The target was the alkaline proteinase inhibitor/outer membrane lipoprotein Omp19 domain-containing protein from Ciceribacter.

Target sequence: MTPGRLIPASASRIAWFLFAMTITLLSAKAAGAGPEQFVGRWNVQSGGTGECTVELRSERNDGRFVARATACTGALASVRAWKPVPRGLSLLGRDETVIVTFEPVRGILFGRLVDGTLVAMRRMHD

Starting nanobody, numbered sequentially along the chain: QVKLQQSGGGLVQPGGSLRLSCAASESVSPFSYMGWYRQAPGNQRELVATITYLGSTNYADSVKGRFTISRDNAKNTVYLQMNNLEPGDTAVYYCNLQAFISWHPPASYWGQGTQVTVSS

Structure prediction before any mutation:
Amino acid sequence: MTPGRLIPASASRIAWFLFAMTITLLSAKAAGAGPEQFVGRWNVQSGGTGECTVELRSERNDGRFVARATACTGALASVRAWKPVPRGLSLLGRDETVIVTFEPVRGILFGRLVDGTLVAMRRMHD
Amino acid sequence: QVKLQQSGGGLVQPGGSLRLSCAASESVSPFSYMGWYRQAPGNQRELVATITYLGSTNYADSVKGRFTISRDNAKNTVYLQMNNLEPGDTAVYYCNLQAFISWHPPASYWGQGTQVTVSS
Repeated sequence: MTPGRLIPASASRIAWFLFAMTITLLSAKAAGAGPEQFVGRWNVQSGGTGECTVELRSERNDGRFVARATACTGALASVRAWKPVPRGLSLLGRDETVIVTFEPVRGILFGRLVDGTLVAMRRMHD
Repeated sequence: QVKLQQSGGGLVQPGGSLRLSCAASESVSPFSYMGWYRQAPGNQRELVATITYLGSTNYADSVKGRFTISRDNAKNTVYLQMNNLEPGDTAVYYCNLQAFISWHPPASYWGQGTQVTVSS
């Protein structure tokens, strides 16, 4: 574990904990009902920078659901589309290349990039 | 600090079977991958198999159909069942745990290694 200067332990955890509880209490989104359960905005969590977001949309382009990554770097910057899979969803780049496959774990989309980097996304409620 | 204790391994003839086990000293985060890697002399460490907390698996092409990874979350243990072993499977096998910890970079832990030797 590399405790960075990016996350003061107690204050940041308290803020995220309260924020997560608020989101959970306010979220009546249709969990478990087909692809719609994933539609919305997600904040990507990768070790202390929380500015990368991914929007999963219900509209299609060339037969694929539209996804848009904002302020993301590396492989996630290439996200163009998404598709449901049996245990979650995959983010896709050009030519349907799979960038990451996510499983929902306690409301968090959790997965691993091709290079082995772990990625988590928390739903944003706007 | 999580420690990974491996067990199993040994010498086996071609076509034989072995089962490797790896137990974590503490409860493992649901935001985790457990897996097995191997390293033969003169080679880089390579992926053998991974498994998520929910049981989704991934295998190297060279072991598909012969090896099975499984995970017991209640025991914080991952297993590798190795069937129809070949001399090319000879290597030191390492257990790995990758876990996402809150707002910190993911942590990666390695077991001590277990020798598997496939020889007639």

All structures and binding outcomes here were computed predictions, not laboratory measurements.

The first mutant combined S56D and P106K. In the binder's CDR2, Ser56 had hydrogen-bonded to target Arg87 and Glu103, while Pro106 in CDR3 had rested against target Leu118. In terms of predicted binding, the pair was a large step backward from the starting design, which remained the incumbent. No reliable pose emerged. Aspartate may have repelled target Glu103, though the lysine could also have been responsible.

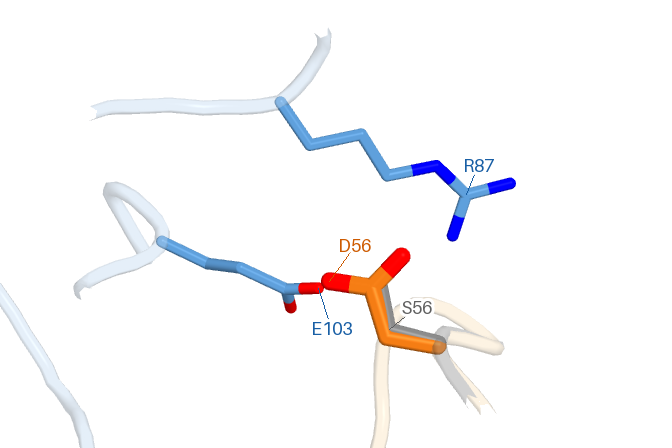
S56D overlaid on the earlier pose near target Arg87 and Glu103, with the old side chain gray, the new one orange and target residues blue. Throughout, dashed lines are the polar contacts of just the one model drawn; a bond that most other predictions lack is treated as absent in the text.

T50V and T52I came next, both in CDR2. Thr50 had grazed target Arg112, and Thr52 had lain against target Glu103 and hydrogen-bonded to it. The call for the pair was that predicted binding fell sharply. The mutant could not be placed with confidence. Both changes removed a hydroxyl, but the one at 52 had a known partner, making it the likelier loss.

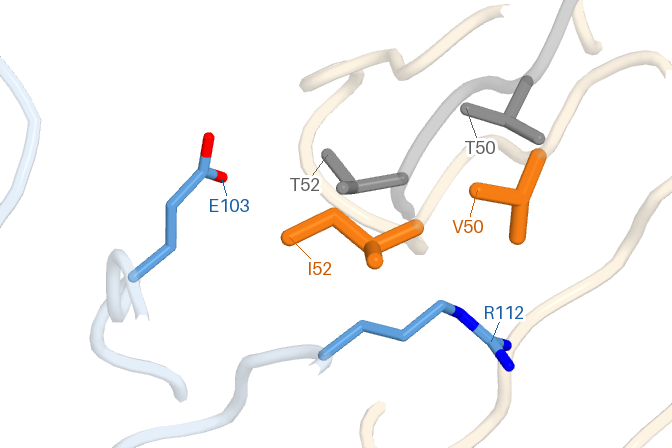
T52I and T50V with target Glu103 and Arg112.

F100M changed a CDR3 phenylalanine that had packed against target Phe110, Leu118, Val119 and Ala120. The computed call was better, and this mutant became the incumbent. Methionine kept the same neighbors, so the contacts did not explain the gain. Its flexible chain may have fitted the hydrophobic patch more comfortably than a rigid ring.

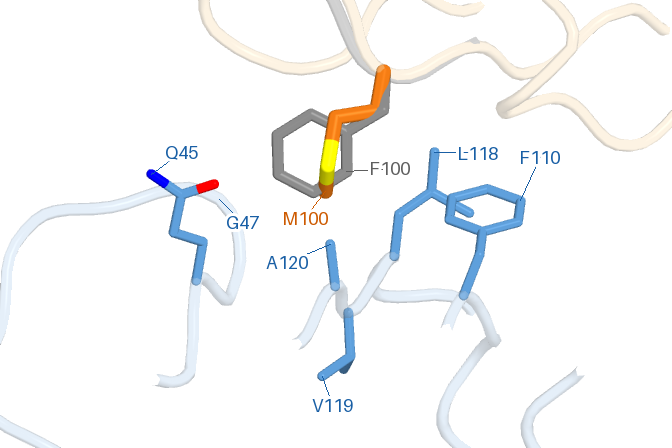
F100M with target Phe110, Leu118, Val119 and Ala120.

Y33H was paired with L54K. Tyr33 in CDR1 had covered target Phe110, Gly111, Arg112 and Leu118, and Leu54 in CDR2 had touched target Glu103 and Val105. The model reported severely impaired binding, and the pair was dropped. No dependable pose was found. Both replacements plausibly gave up nonpolar packing, but their effects could not be separated.

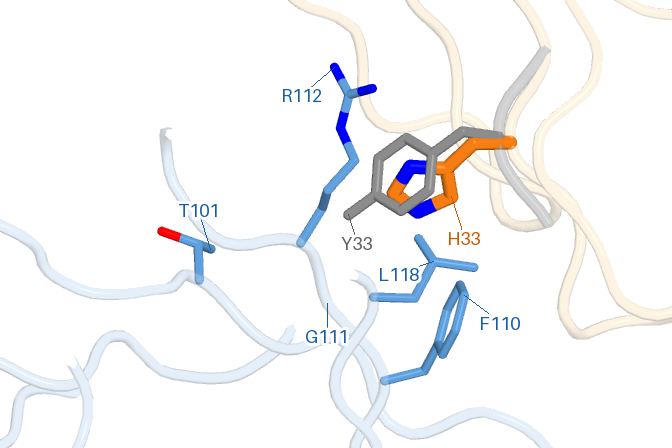
Y33H overlaid on the earlier pose near target Phe110, Gly111, Arg112 and Leu118.

F31K replaced a CDR1 ring that had nestled against target Val105, Ile108 and Phe110. What it did to predicted binding was weaken it greatly, so Phe31 stayed. The model found no convincing arrangement, probably because a charged side chain was a poor match for three hydrophobic partners.

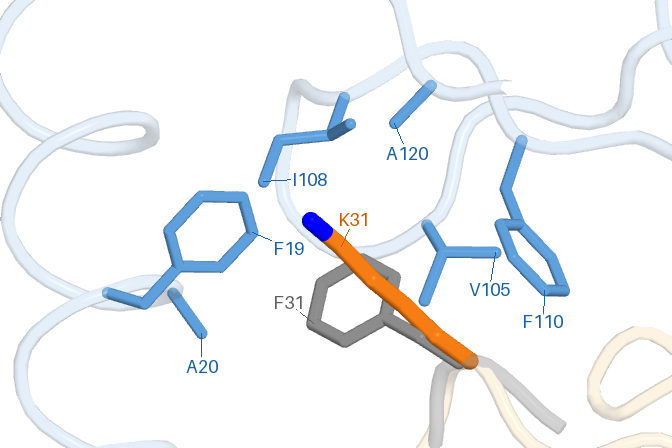
F31K overlaid on the earlier pose near target Val105, Ile108 and Phe110.

The next mutant carried S29W and Q98T. Ser29 in CDR1 had made no lasting contact. Gln98 in CDR3 had hydrogen-bonded to target Arg112 and the backbone of Gly116, and had touched target Leu118. Versus the incumbent, this was predicted to be a much weaker binder, and it was discarded. Its pose was uncertain. Threonine may have been too short to reach glutamine's partners, or the bulky tryptophan may have disturbed CDR1.

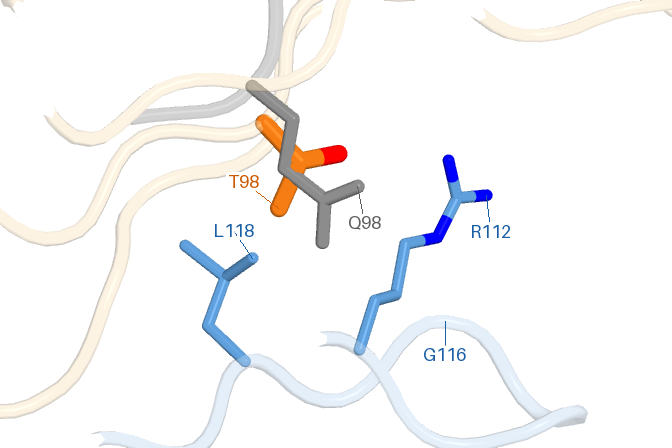
Q98T with target Arg112, Gly116 and Leu118.

Y33A and A99V altered the tyrosine spanning target Phe110 to Arg112 and Leu118, and a CDR3 alanine that had brushed target Leu118. In modelled binding, the pair was a step backward and was not kept. Ala33 only skimmed target Arg112 and Leu118, while Val99 added little. The nanobody shifted, gaining some contacts but losing the bond from its Ser56 to target Arg87. Removing the ring probably left a gap that the shift could not make good.

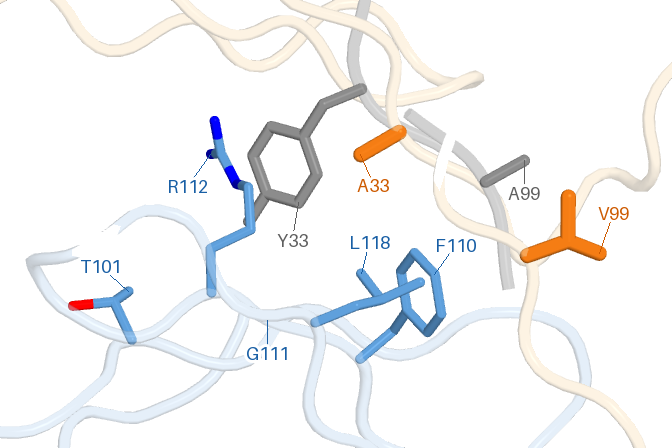
Y33A and A99V with target Phe110, Gly111, Arg112 and Leu118.

T50I enlarged the CDR2 threonine that had lightly touched target Arg112. The call was that predicted binding stayed about flat, so Thr50 remained. Isoleucine packed against that arginine, which also gained a hydrogen bond from the binder's framework Tyr37. Added contacts thus brought no evident benefit. The hydroxyl at 50 seemed dispensable, which pointed further toward T52I as the problem in the earlier pair.

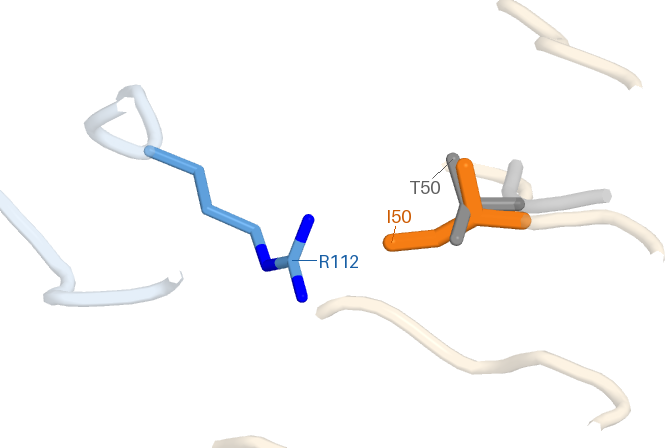
T50I with target Arg112.

T52S and P106V were tried together. Thr52 had both packed against and hydrogen-bonded to target Glu103, and Pro106 had contacted target Leu118. The computed call was better, and both changes entered the incumbent. Ser52 kept the hydrogen bond without the packing. Val106 had no consistent partner, but binder Trp103 now reached target Met121. Replacing proline may have let CDR3 settle differently, although neither change could be credited alone.

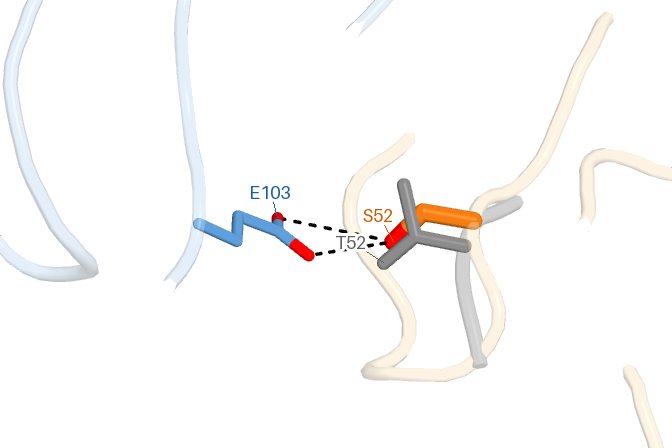
T52S with target Glu103.

Y33G was combined with L54F. Tyr33 had still lain across target Phe110, Gly111, Arg112 and Leu118. Leu54 had touched target Glu103 and Val105, with its backbone bonded to target Arg87. The model indicated heavily impaired binding, and neither change was retained. Gly33 offered only a backbone hydrogen bond to target Arg112, and Phe54 touched only target Val105. Despite some new contacts elsewhere, binder Pro30, Phe31 and Gln98 each lost one, suggesting that the damage spread beyond the changed positions.

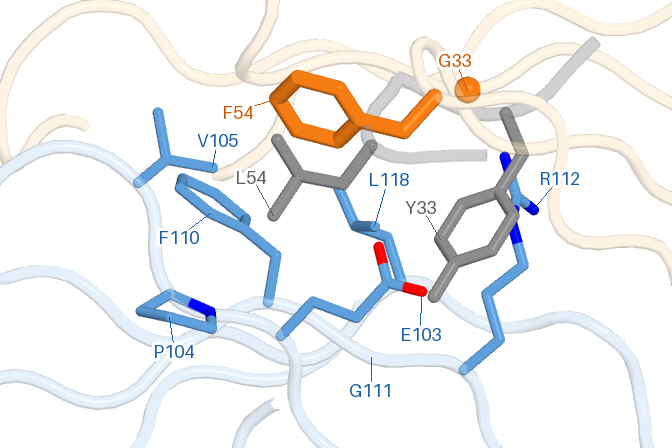
Y33G and L54F with target Glu103, Val105, Phe110, Arg112 and Leu118.

S52Q lengthened the side chain that had hydrogen-bonded to target Glu103. Its predicted effect was to weaken binding, so serine stayed. Gln52 lay against target Phe110 instead, and binder Leu54 also lost touch with Glu103. A new contact between binder Met100 and target Gln45 did not compensate. Glutamine can donate hydrogen bonds, but was apparently too long to make this one.

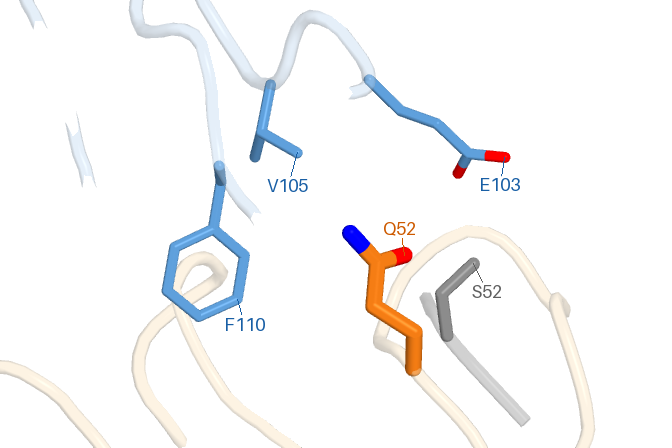
S52Q with target Glu103, Val105 and Phe110.

Y33R changed only the tyrosine that had covered target Phe110, Gly111, Arg112 and Leu118. Versus the incumbent, the mutant was expected to be a far weaker binder and was set aside. No trustworthy pose resulted. Arginine probably lost the ring's broad packing while placing a positive charge beside target Arg112.

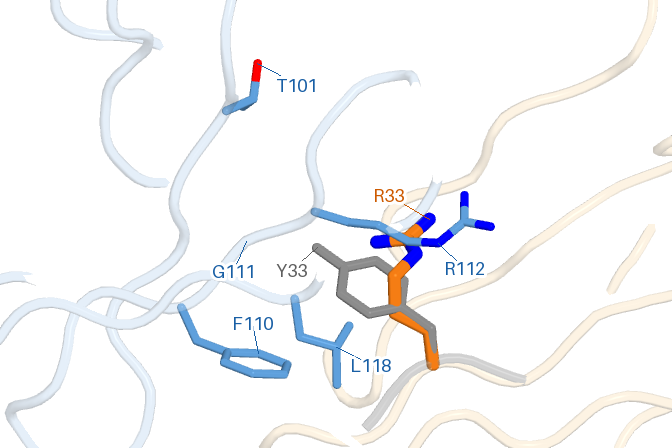
Y33R overlaid on the earlier pose near target Phe110, Gly111, Arg112 and Leu118.

P105N replaced a CDR3 proline that had sat against target Gly47. In terms of predicted binding, it was an improvement and became the incumbent. Asn105 merely grazed target Gly48, while binder Val106 took over the contact with Gly47. Binder Leu54 and Met100 lost contact with target Val105 and Leu118, respectively. The contacts offered no clear explanation, though a less constrained backbone may have helped.

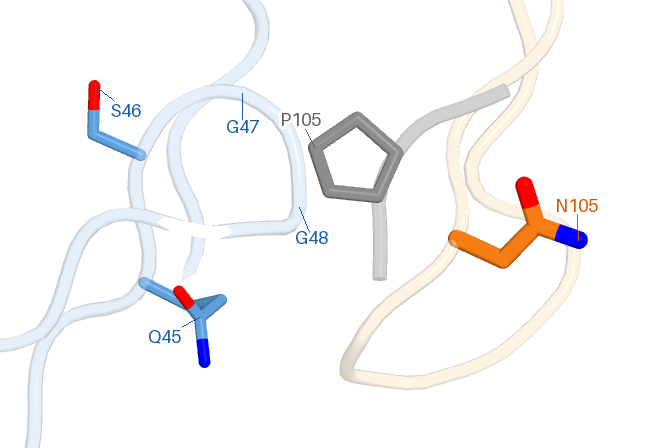
P105N with target Gln45, Ser46, Gly47 and Gly48.

F31I came with S52Y. Phe31 had packed against target Val105, Arg106, Ile108 and Phe110, and Ser52 had bonded to target Glu103. The call was that computed binding dropped steeply, and the incumbent stood. Ile31 reached only target Phe110. Tyr52 touched target Glu103 and Gly111, but hydrogen-bonded to the backbone of target Arg112 instead. That arginine gained binder Thr50 and Asn58 as partners while losing its bonds to binder Tyr37 and Gln98. Reduced hydrophobic coverage and a rearranged polar network could both have contributed.

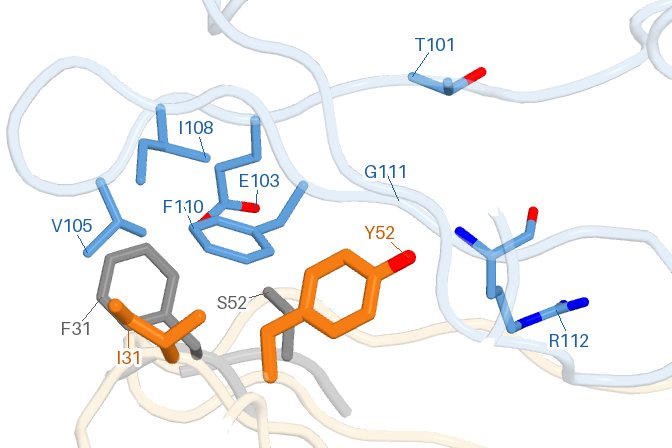
F31I and S52Y with target Glu103, Val105, Ile108, Phe110, Gly111 and Arg112.

H104N changed a CDR3 histidine that had hydrogen-bonded to target Gln45 and Glu51. The predicted call was no real difference, and His104 was kept. Asparagine held on to Gln45 alone, and binder Trp103 lost contact with target Ile108. The bond to Glu51 therefore seemed to contribute little.

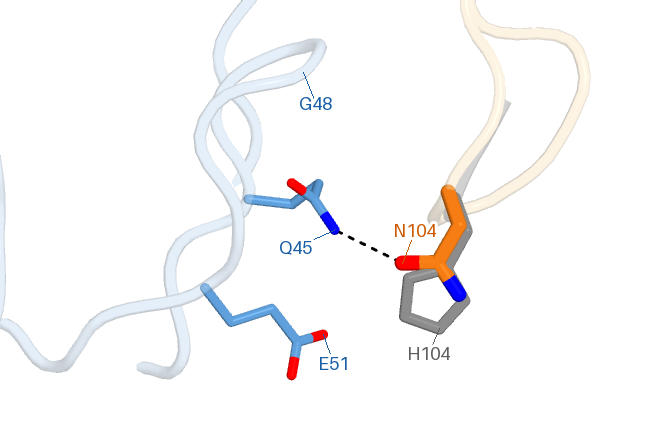
H104N with target Gln45, Gly48 and Glu51.

V106A trimmed the valine that by then rested on target Gly47 and Leu118. The model returned essentially unaltered binding, so Val106 stayed. Alanine only brushed target Gly47, Gly48 and Leu118. Binder Leu54 regained target Val105, while binder Trp103 lost target Ile108. Valine's extra bulk appeared unnecessary.

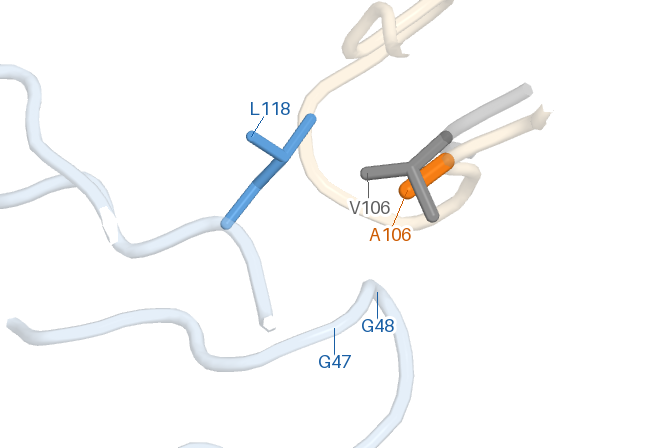
V106A with target Gly47, Gly48 and Leu118.

W103S removed a large CDR3 ring that had spread over target Asn43, Gln45, Ile108, Ala120, Met121 and Arg122. The change was predicted to weaken binding and was rejected. Serine made only a glancing contact with target Gln45. Although binder Met100 recovered target Leu118, that probably could not replace the surface tryptophan had buried.

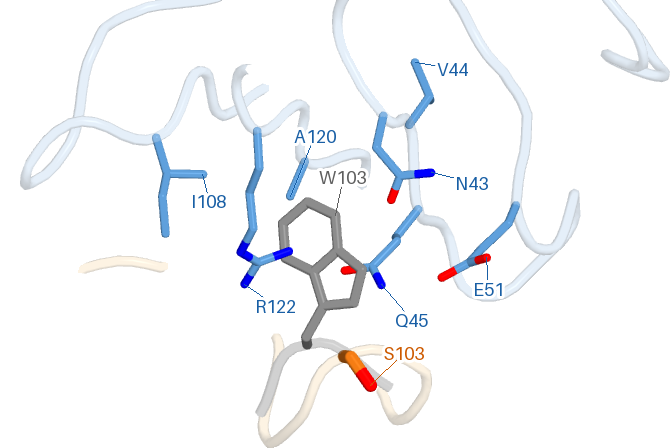
W103S with target Asn43, Gln45, Ile108, Ala120 and Arg122.

The best design carried T52S, F100M, P105N and P106V. It had a confidently modelled interface and was predicted to bind far better than the starting nanobody.

Final sequence: QVKLQQSGGGLVQPGGSLRLSCAASESVSPFSYMGWYRQAPGNQRELVATISYLGSTNYADSVKGRFTISRDNAKNTVYLQMNNLEPGDTAVYYCNLQAMISWHNVASYWGQGTQVTVSS

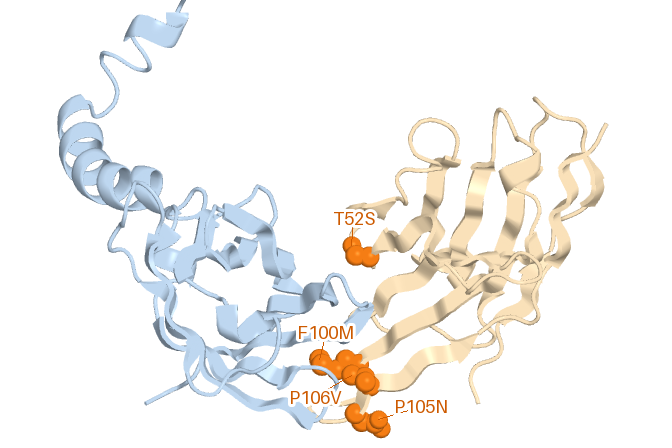
The whole final complex, with the target pale blue, the binder pale orange and side chains that differ from the start as orange spheres.

Overall, the predictions favored broad hydrophobic coverage of the target's strands around Val105, Ile108, Phe110, Leu118 and Ala120. On the binder, that meant aromatic rings at 31, 33 and 103, and methionine over phenylalanine at 100. Around this core they favored a small hydroxyl side chain at binder position 52 for target Glu103. Binder Ser56, bonded to target Arg87 and Glu103, and binder Gln98, bonded to target Arg112 and Gly116, also looked worth preserving, as did Leu54, although these were changed only in pairs.

Binder positions 50, 104 and 106 tolerated the conservative changes tried singly. Asparagine was preferred to proline at 105, and proline at 106 was replaced as part of a favorable pair. The predictions argued against positive charges at 31 or 33, against shrinking the aromatic anchors, and against long or bulky side chains at 52.